# Designing a minibinder against ribonuclease VapC

The target is ribonuclease VapC from a Geodermatophilaceae bacterium: MTRVLLDANVFLHAIGSDAVLRPACRRVLSMVEAGELVGEASALIVDEIVHVRNRRLGDRQQAVADGTAAAALCLLHPVAQEDVEAAMGLFVEAPRLQMRDAIHAAVARRYGLSVVLSRDRGFDGIPGLRRVDPADVEAIAALVAGSG

The starting design is a 76-residue minibinder: MKKEQRERLKKALVERGVEEPVEDVLFILLMDYIAWKKSKVFSSEEELIKRLAKSLNMSEEKVKKLFKAVEEILSE

Structure prediction before any mutation:
């Protein structure tokens, strides 16, 4: 099955209000839940999800619930010192890449992932990693078919 | 969860008065159900029901019925 890195925004859009991204991200997460894709992530996405949800809701328990559900839907990888060091190198070289996303990319590469599901073009141009937009229905279908 | 369980859940929600889009309601119920089963973040089922009612803009009575259906189908 095709292995993909999920950034935190896939989960945040799935529980958000964007008319295009919400159904697209829900569809992707349903494929992950059904075993049609292997969804993997760095453990840092839990921090991002809890932070954003708490700021939006003012509700620490619900923010933790949202992070817990996201963590259960995918395979979480630890963030090691070597990932942070590699991420700093990526961050210096990629002016549009946020440091959090550089860490995600570094973890993905260390664990042998070649695909990230994200709308953030900051992932474009990272050696060994291809960005696929979760709203790109044809690209997602190709990932699922390639796994079978 | 299997495709058969997902379809049974959708049908159960419709039977209990959920209008379209039933998939959106199911997604929210499943997210909080997973959190409920995987952690002690909610202190009681009653608290979970109150939070779901607010999230879904539904009565607690209706949400309790929906959540019971989710619990029954996923425990099979």
């Amino acid at each position: 099955m095709t292995r993909v890195l999920l950034d935190a925004n896939v989960f945040l859009h799935a529980i958000g209000s964007d008319a295009v991204l919400r159904p697209a991200c829900r569809r992707v997460l349903s494929m992950v839940e059904a075993g049609e894709l292997v969804g993997e992530a760095s453990a840092l996405i839990v921090d991002e999800i809890v932070h954003v949800r708490n700021r939006r809701l003012g509700d620490r328990q619900q923010a933790v619930a949202d992070g817990t559900a996201a963590a259960a839907l995918c395979l979480l990888h630890p963030v090691a010192q070597e990932d942070v060091e590699a991420a700093m190198g990526l961050f210096v070289e990629a002016p549009r890449l946020q440091m959090r996303d550089a860490i995600h990319a570094a973890v993905a590469r260390r664990y042998g992932l070649s695909v990230v599901l994200s709308r953030d073009r900051g992932f474009d141009g990272i050696p060994g990693l291809r960005r696929v937009d979760p709203a790109d229905v044809e690209a997602i279908a190709a990932l699922v078919a390639g796994s079978g | 969860m299997k495709k058969e369980q997902r379809e049974r859940l959708k049908k159960a929600l419709v039977e209990r008065g959920v209008e379209e889009p039933v998939e959106d309601v199911l997604f929210i119920l499943l997210m909080d159900y997973i959190a409920w089963k995987k952690s002690k973040v909610f202190s009681s089922e009653e608290e979970l029901i109150k939070r779901l009612a607010k999230s879904l803009n539904m009565s607690e009575e209706k949400v309790k019925k929906l959540f019971k259906a989710v619990e029954e189908i996923l425990s099979e």

The site is mostly helical. Binder helix 2 runs from target R26 and L29 to an alanine-rich surface formed by A65, A69 and A72. At one end, binder M1 and R6 hold target E33. At the other, the loop after helix 2 meets target Q61, and R51 of helix 3 forms a salt bridge with target D59.

All structures and changes in binding described here are predictions, not measurements. Each mutant is compared with the reference, the best design so far, and its mutations carry forward only if it becomes the new reference.

## Helix 2 and its flanks

E19K with E47D is predicted to strengthen binding, and this mutant becomes the reference. Binder position 19, in a loop, has no steady target contact with either charge. In helix 3, the shorter D47 gives up a hydrogen bond to target Q61, and binder D24 loses its salt bridge to target R22. These contacts do not explain the gain.

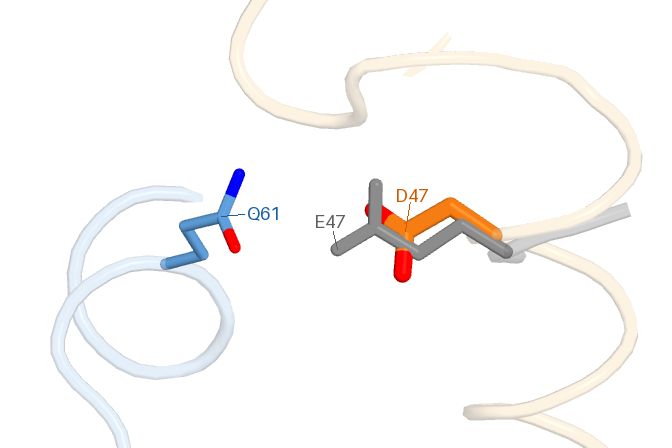
E47D beside target Q61, with the old side chain in gray, the new one in orange and target residues in blue. These views use one predicted model apiece and draw its polar contacts as dashes; the discussion ignores those that don't recur across predictions.

The mutant carrying K3Y, F27L, I34L and D47M is less likely to bind, by the model. In helix 2, L27 keeps the phenylalanine's packing on target R26 and L29 but misses A14, while L34 moves from target A69 to A72. Y3 and M47 offer little contact. The binder shifts, losing the hold of M1 on target E33 and the D24 salt bridge to target R26, and no single mutation can be blamed.

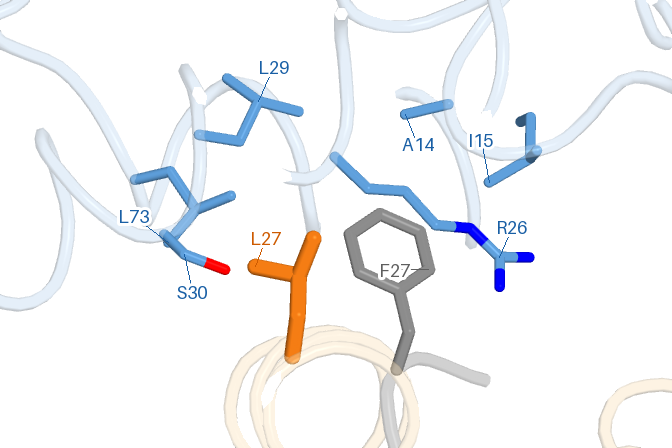
F27L among target A14, R26, L29 and L73.

Together, M31F and S39Q are computed to be unfavorable. Binder M31 rests on target A69, whereas F31 also reaches I15, D66 and L73. Q39 packs against target T68, which the serine only grazes. The extra contact does not account for the loss, though a rigid ring may fit less comfortably than flexible methionine.

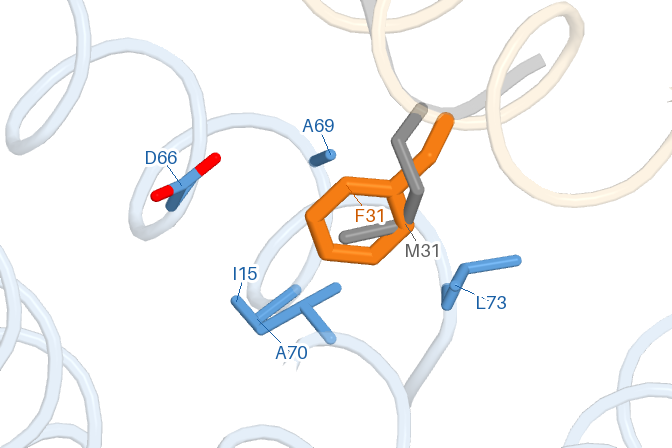
M31F with target I15, D66, A69 and L73.

## The loop and helix 3

F42Y is predicted to weaken binding. Both rings pack on target A65 from the binder's loop, but the mutant loses the hydrogen bond from D32 to target Q62 and the packing of K38 on target A72. The added hydroxyl gains no bond here and may disturb the seating of helix 2.

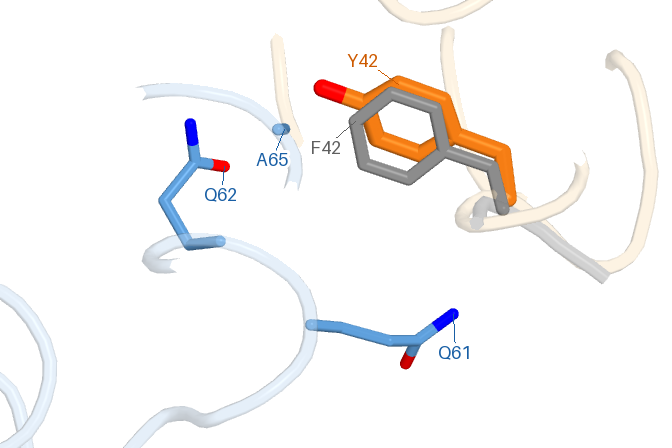
F42Y near target Q61, Q62 and A65.

R51Y makes the design less likely to bind, by the model. Tyrosine keeps the hydrogen bond to target Q61 and packs on D59 and Q61, but a neutral ring cannot form the salt bridge. Losing that charge pair probably outweighs the packing.

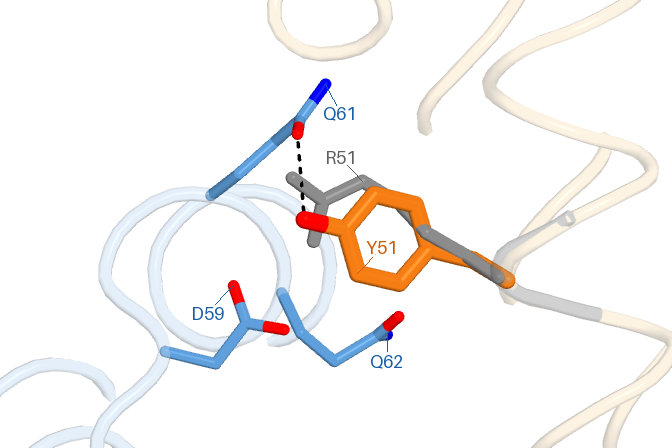
R51Y facing target D59 and Q61.

R51L is also computed to be unfavorable. The model cannot place this mutant reliably, so its contacts are unknown. Leucine can supply neither the charge for target D59 nor a side-chain hydrogen bond for Q61.

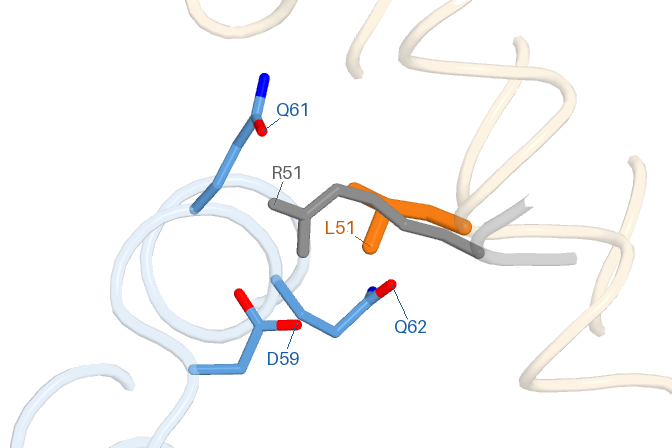
R51L with target D59, Q61 and Q62.

## Packing along helix 2 and the loop

Combining K3Q, F27A, D32I and V41A is predicted to weaken binding greatly, and the binder's position becomes uncertain. In the reference, F27 covers target A14, R26 and L29, and V41 covers target Q61, V64 and A65. Two alanines strip away much of that nonpolar surface, a plausible cause, although isoleucine also removes the side chain that bonds to target Q62.

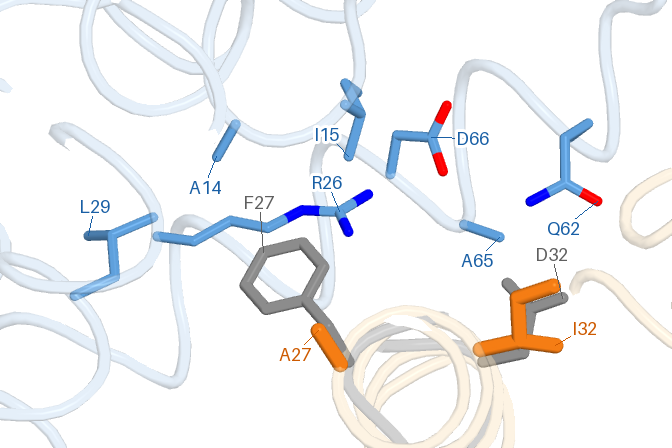
F27A and D32I, laid onto the reference pose, with target A14, R26, L29, Q62 and D66.

With I34F and V41A, the design is less likely to bind, by the model. F34 only brushes target E33 and A72, where isoleucine packs on A69. Binder A41 keeps the backbone hydrogen bond to target Q61 but no longer packs on it, and D32 loses its bond to target Q62. Either poorer fit could contribute.

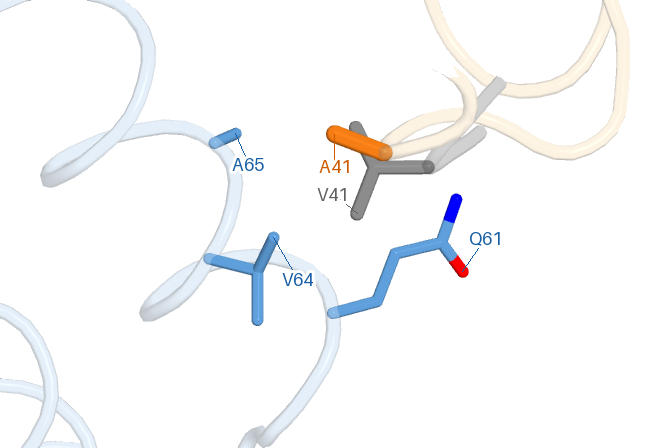
V41A against target Q61, V64 and A65.

The set D32Q, A35L, K38R and R51K is computed to be strongly unfavorable, with no dependable model of the complex. Binder A35 normally lies against target A65, where leucine may crowd the helices. R38 and K51 keep their charges but change the shape offered to target A72 and D59, and Q32 removes a charge. These effects cannot be separated.

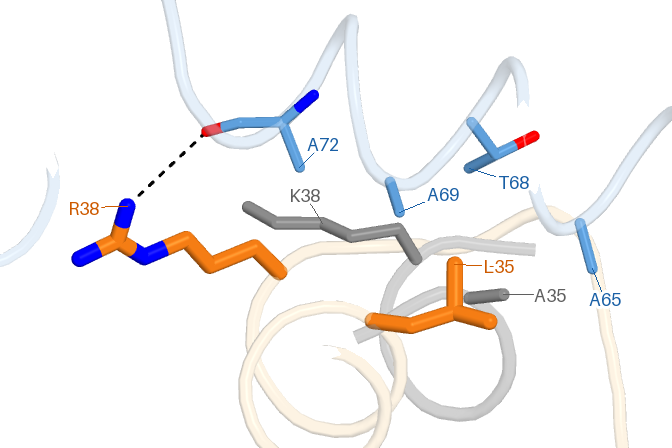
A35L and K38R along target A65, T68, A69 and A72.

F27E alone is predicted to weaken binding severely. No trustworthy pose remains. Glutamate might seem a partner for target R26, but it replaces a ring that also covers A14 and L29, and burying a charge there is probably costly.

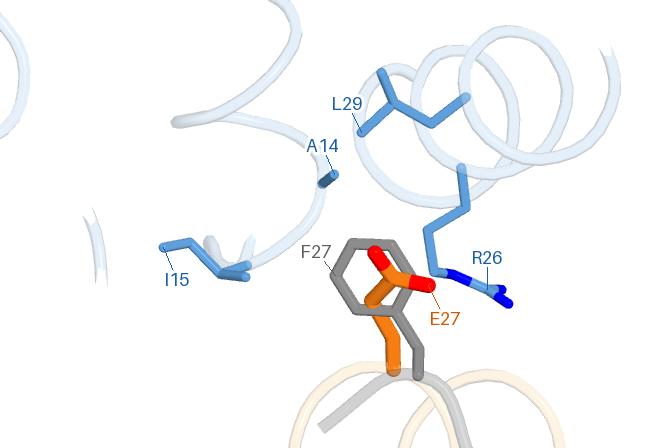
F27E near target A14, I15, R26 and L29.

A mutant with K3R, F27Y, I34N and D47Q is far less likely to bind, by the model, and cannot be placed with confidence. Binder positions 3 and 47 have little target contact to lose. The likelier trouble is the polar groups introduced at 27 and 34, which face target L29 and A69 in the reference.

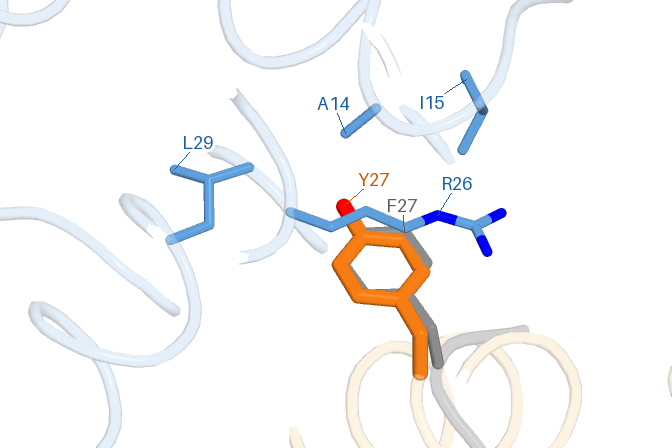
F27Y beside target A14, I15, R26 and L29.

K19E with F42W is computed to be unfavorable. Tryptophan extends the loop's packing from target A65 to Q61 and Q62, while the restored E19 stays clear of the target. The contacts leave the loss unexplained, and either the ring or the charge reversal could be responsible.

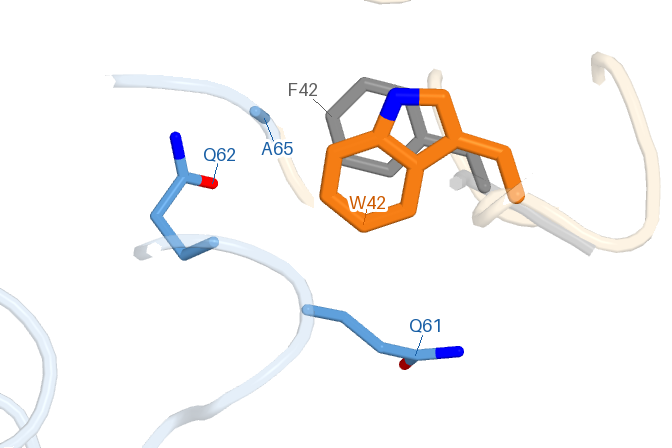
F42W with target Q61, Q62 and A65.

D24K, F27H, S39Y and S43R together are predicted to weaken binding sharply. No reliable pose emerges. K24 puts a positive charge where aspartate pairs with target R26, and H27 makes a nonpolar contact more polar. Y39 and R43 add bulk where serines just skim target T68 and Q61. Any of these could contribute.

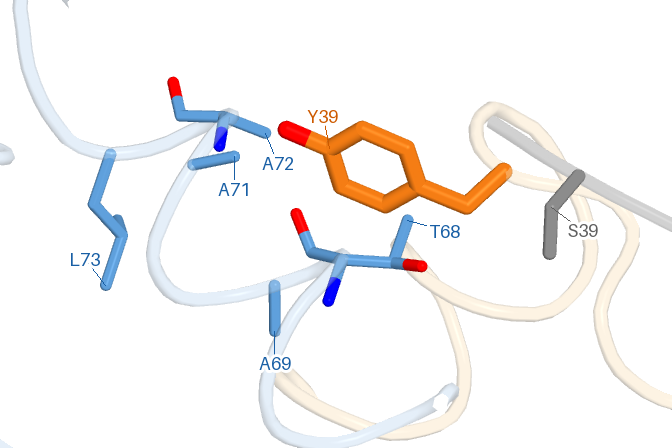
S39Y, laid onto the reference pose, near target T68, A69 and A72.

F42N leaves the design less likely to bind, by the model. Asparagine loses the ring's packing on target A65, and neighboring binder V41 loses both its hydrogen bond and its packing with target Q61. The ring may therefore help hold the loop against the target.

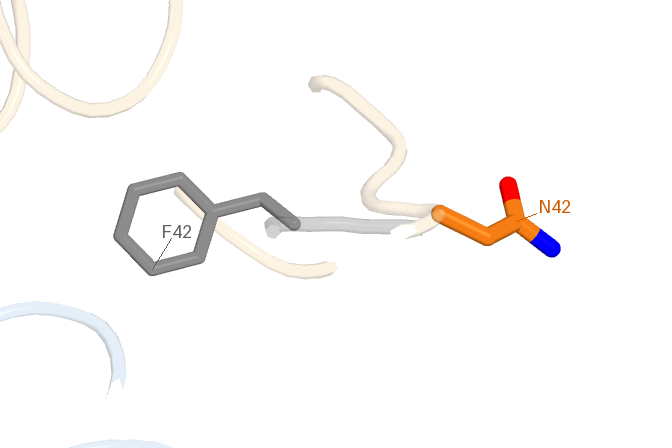
F42N, with the old binder laid onto the new pose and no target residue close enough to draw.

The combination of D24S, D32F, A35Y and V41G is computed to be highly unfavorable, and its placement is unresolved. Serine cannot make the salt bridge to target R26, and glycine has no side chain to lay on target V64. Large rings also replace the small residues facing target Q62 and A65. No one change is isolated.

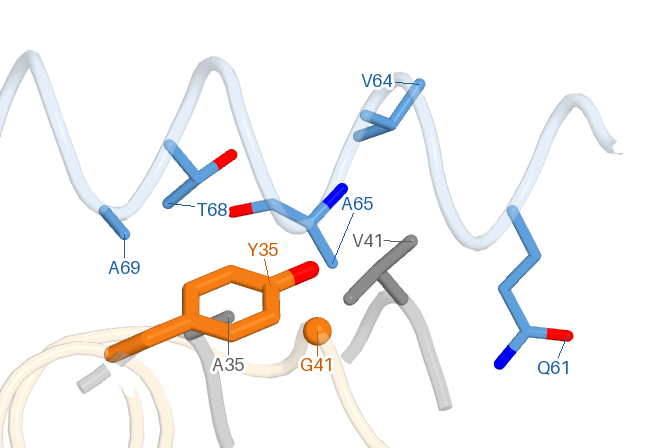
A35Y and V41G near target Q61, V64, A65 and A69.

## The helical face and its polar edge

D32F on its own is predicted to strengthen binding and enters the reference. Aspartate hydrogen-bonds to target Q62 but sits near the like charge of target D66. Phenylalanine removes that repulsion and packs on target A69, which probably outweighs the lost bond. Elsewhere, binder D24 regains its salt bridge to target R22, while I34, A35 and V41 each give up some contact. A useful mutation can thus be hidden in a poorly performing combination.

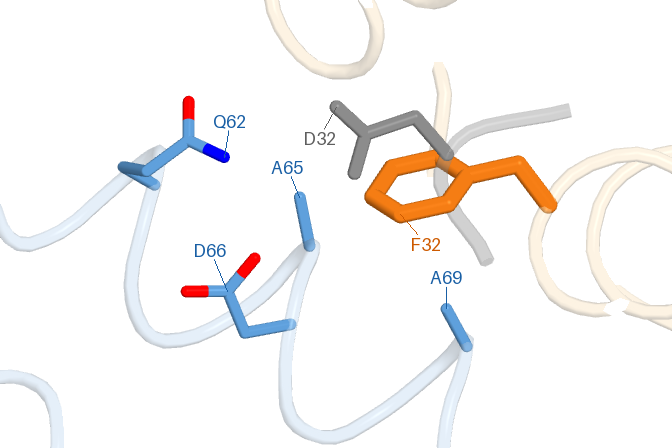
D32F among target Q62, A65, D66 and A69.

Adding F27L, I28V, F42Y and L66A makes the design more likely to bind, by the model, and all four join the reference. The binder shifts, and Y42 now hydrogen-bonds to target Q62 while packing on Q62 and A65. L27 keeps target R26 and L29 but releases A14 and L73, V28 only grazes target R26, and binder A66 in helix 4 stays off the interface. Binder D24 trades its salt bridges for packing on target R26, and L30 gains contact with target E33. F27L and F42Y both appeared in unfavorable mutants earlier, so context seems to matter. Perhaps removing D32 frees target Q62 for the tyrosine, but the credit belongs to the group.

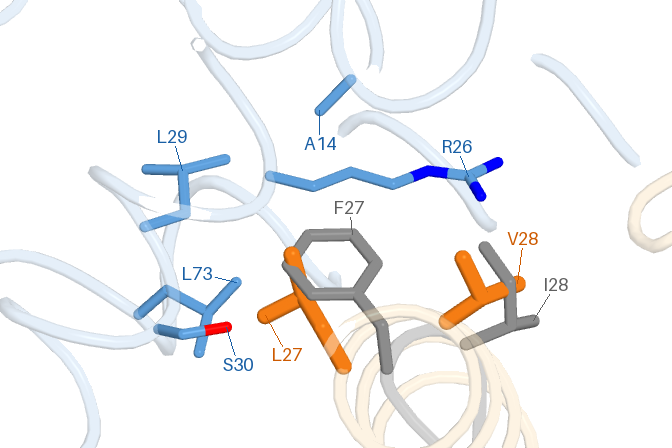
F27L and I28V with target A14, R26, L29 and L73.

R51Q is computed to be very unfavorable. Glutamine loses the arginine's links to target D59 and Q61, settling instead on Q62 and A65 with a backbone hydrogen bond to Q62. The binder shifts, and its M1, R6 and M31 lose packing on target E33, A34 and I15, respectively. This suggests that R51 helps position the whole interface.

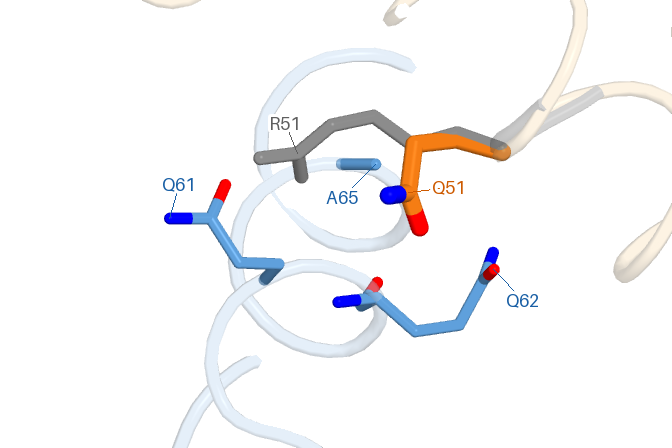
R51Q, with the old binder laid onto the new pose, near target Q61, Q62 and A65.

## What the target asks of a binder

The best design carries E19K, F27L, I28V, D32F, F42Y, E47D and L66A: MKKEQRERLKKALVERGVKEPVEDVLLVLLMFYIAWKKSKVYSSEEDLIKRLAKSLNMSEEKVKKAFKAVEEILSE

Its interface is modelled with confidence, and it is predicted to bind far better than the starting design.

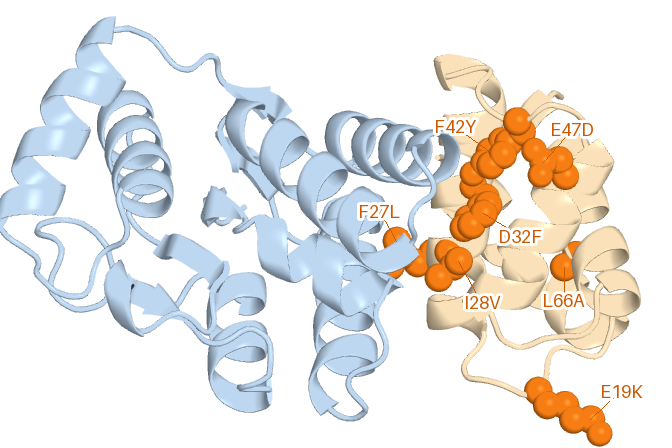
The final complex, with the target in pale blue, the binder in pale orange and side chains that differ from the start as orange spheres.

The predictions favor a largely nonpolar helix 2 held between polar anchors. Binder M1 and R6 hold target E33 at one end. At the other, arginine at 51 pairs with target D59 and Q61, and no replacement tried there is favorable.

Between the anchors, the predictions favor leucine or phenylalanine at binder position 27 against target R26 and L29, and phenylalanine over aspartate at 32, near target Q62 and D66. M31 and I34 cover target A69 and L73, and a small A35 fits against target A65, though these three are changed only in combinations. In the loop, V41 packs on target Q61, V64 and A65, and position 42 suits an aromatic ring, with tyrosine bonding to target Q62 in the final setting.

The changes to avoid, by the model, are an acid at binder position 27 or 32, loss of the ring at 42 and loss of the arginine at 51. Shrinking V41 or enlarging A35 also looks risky, and extra contact alone does not ensure better predicted binding.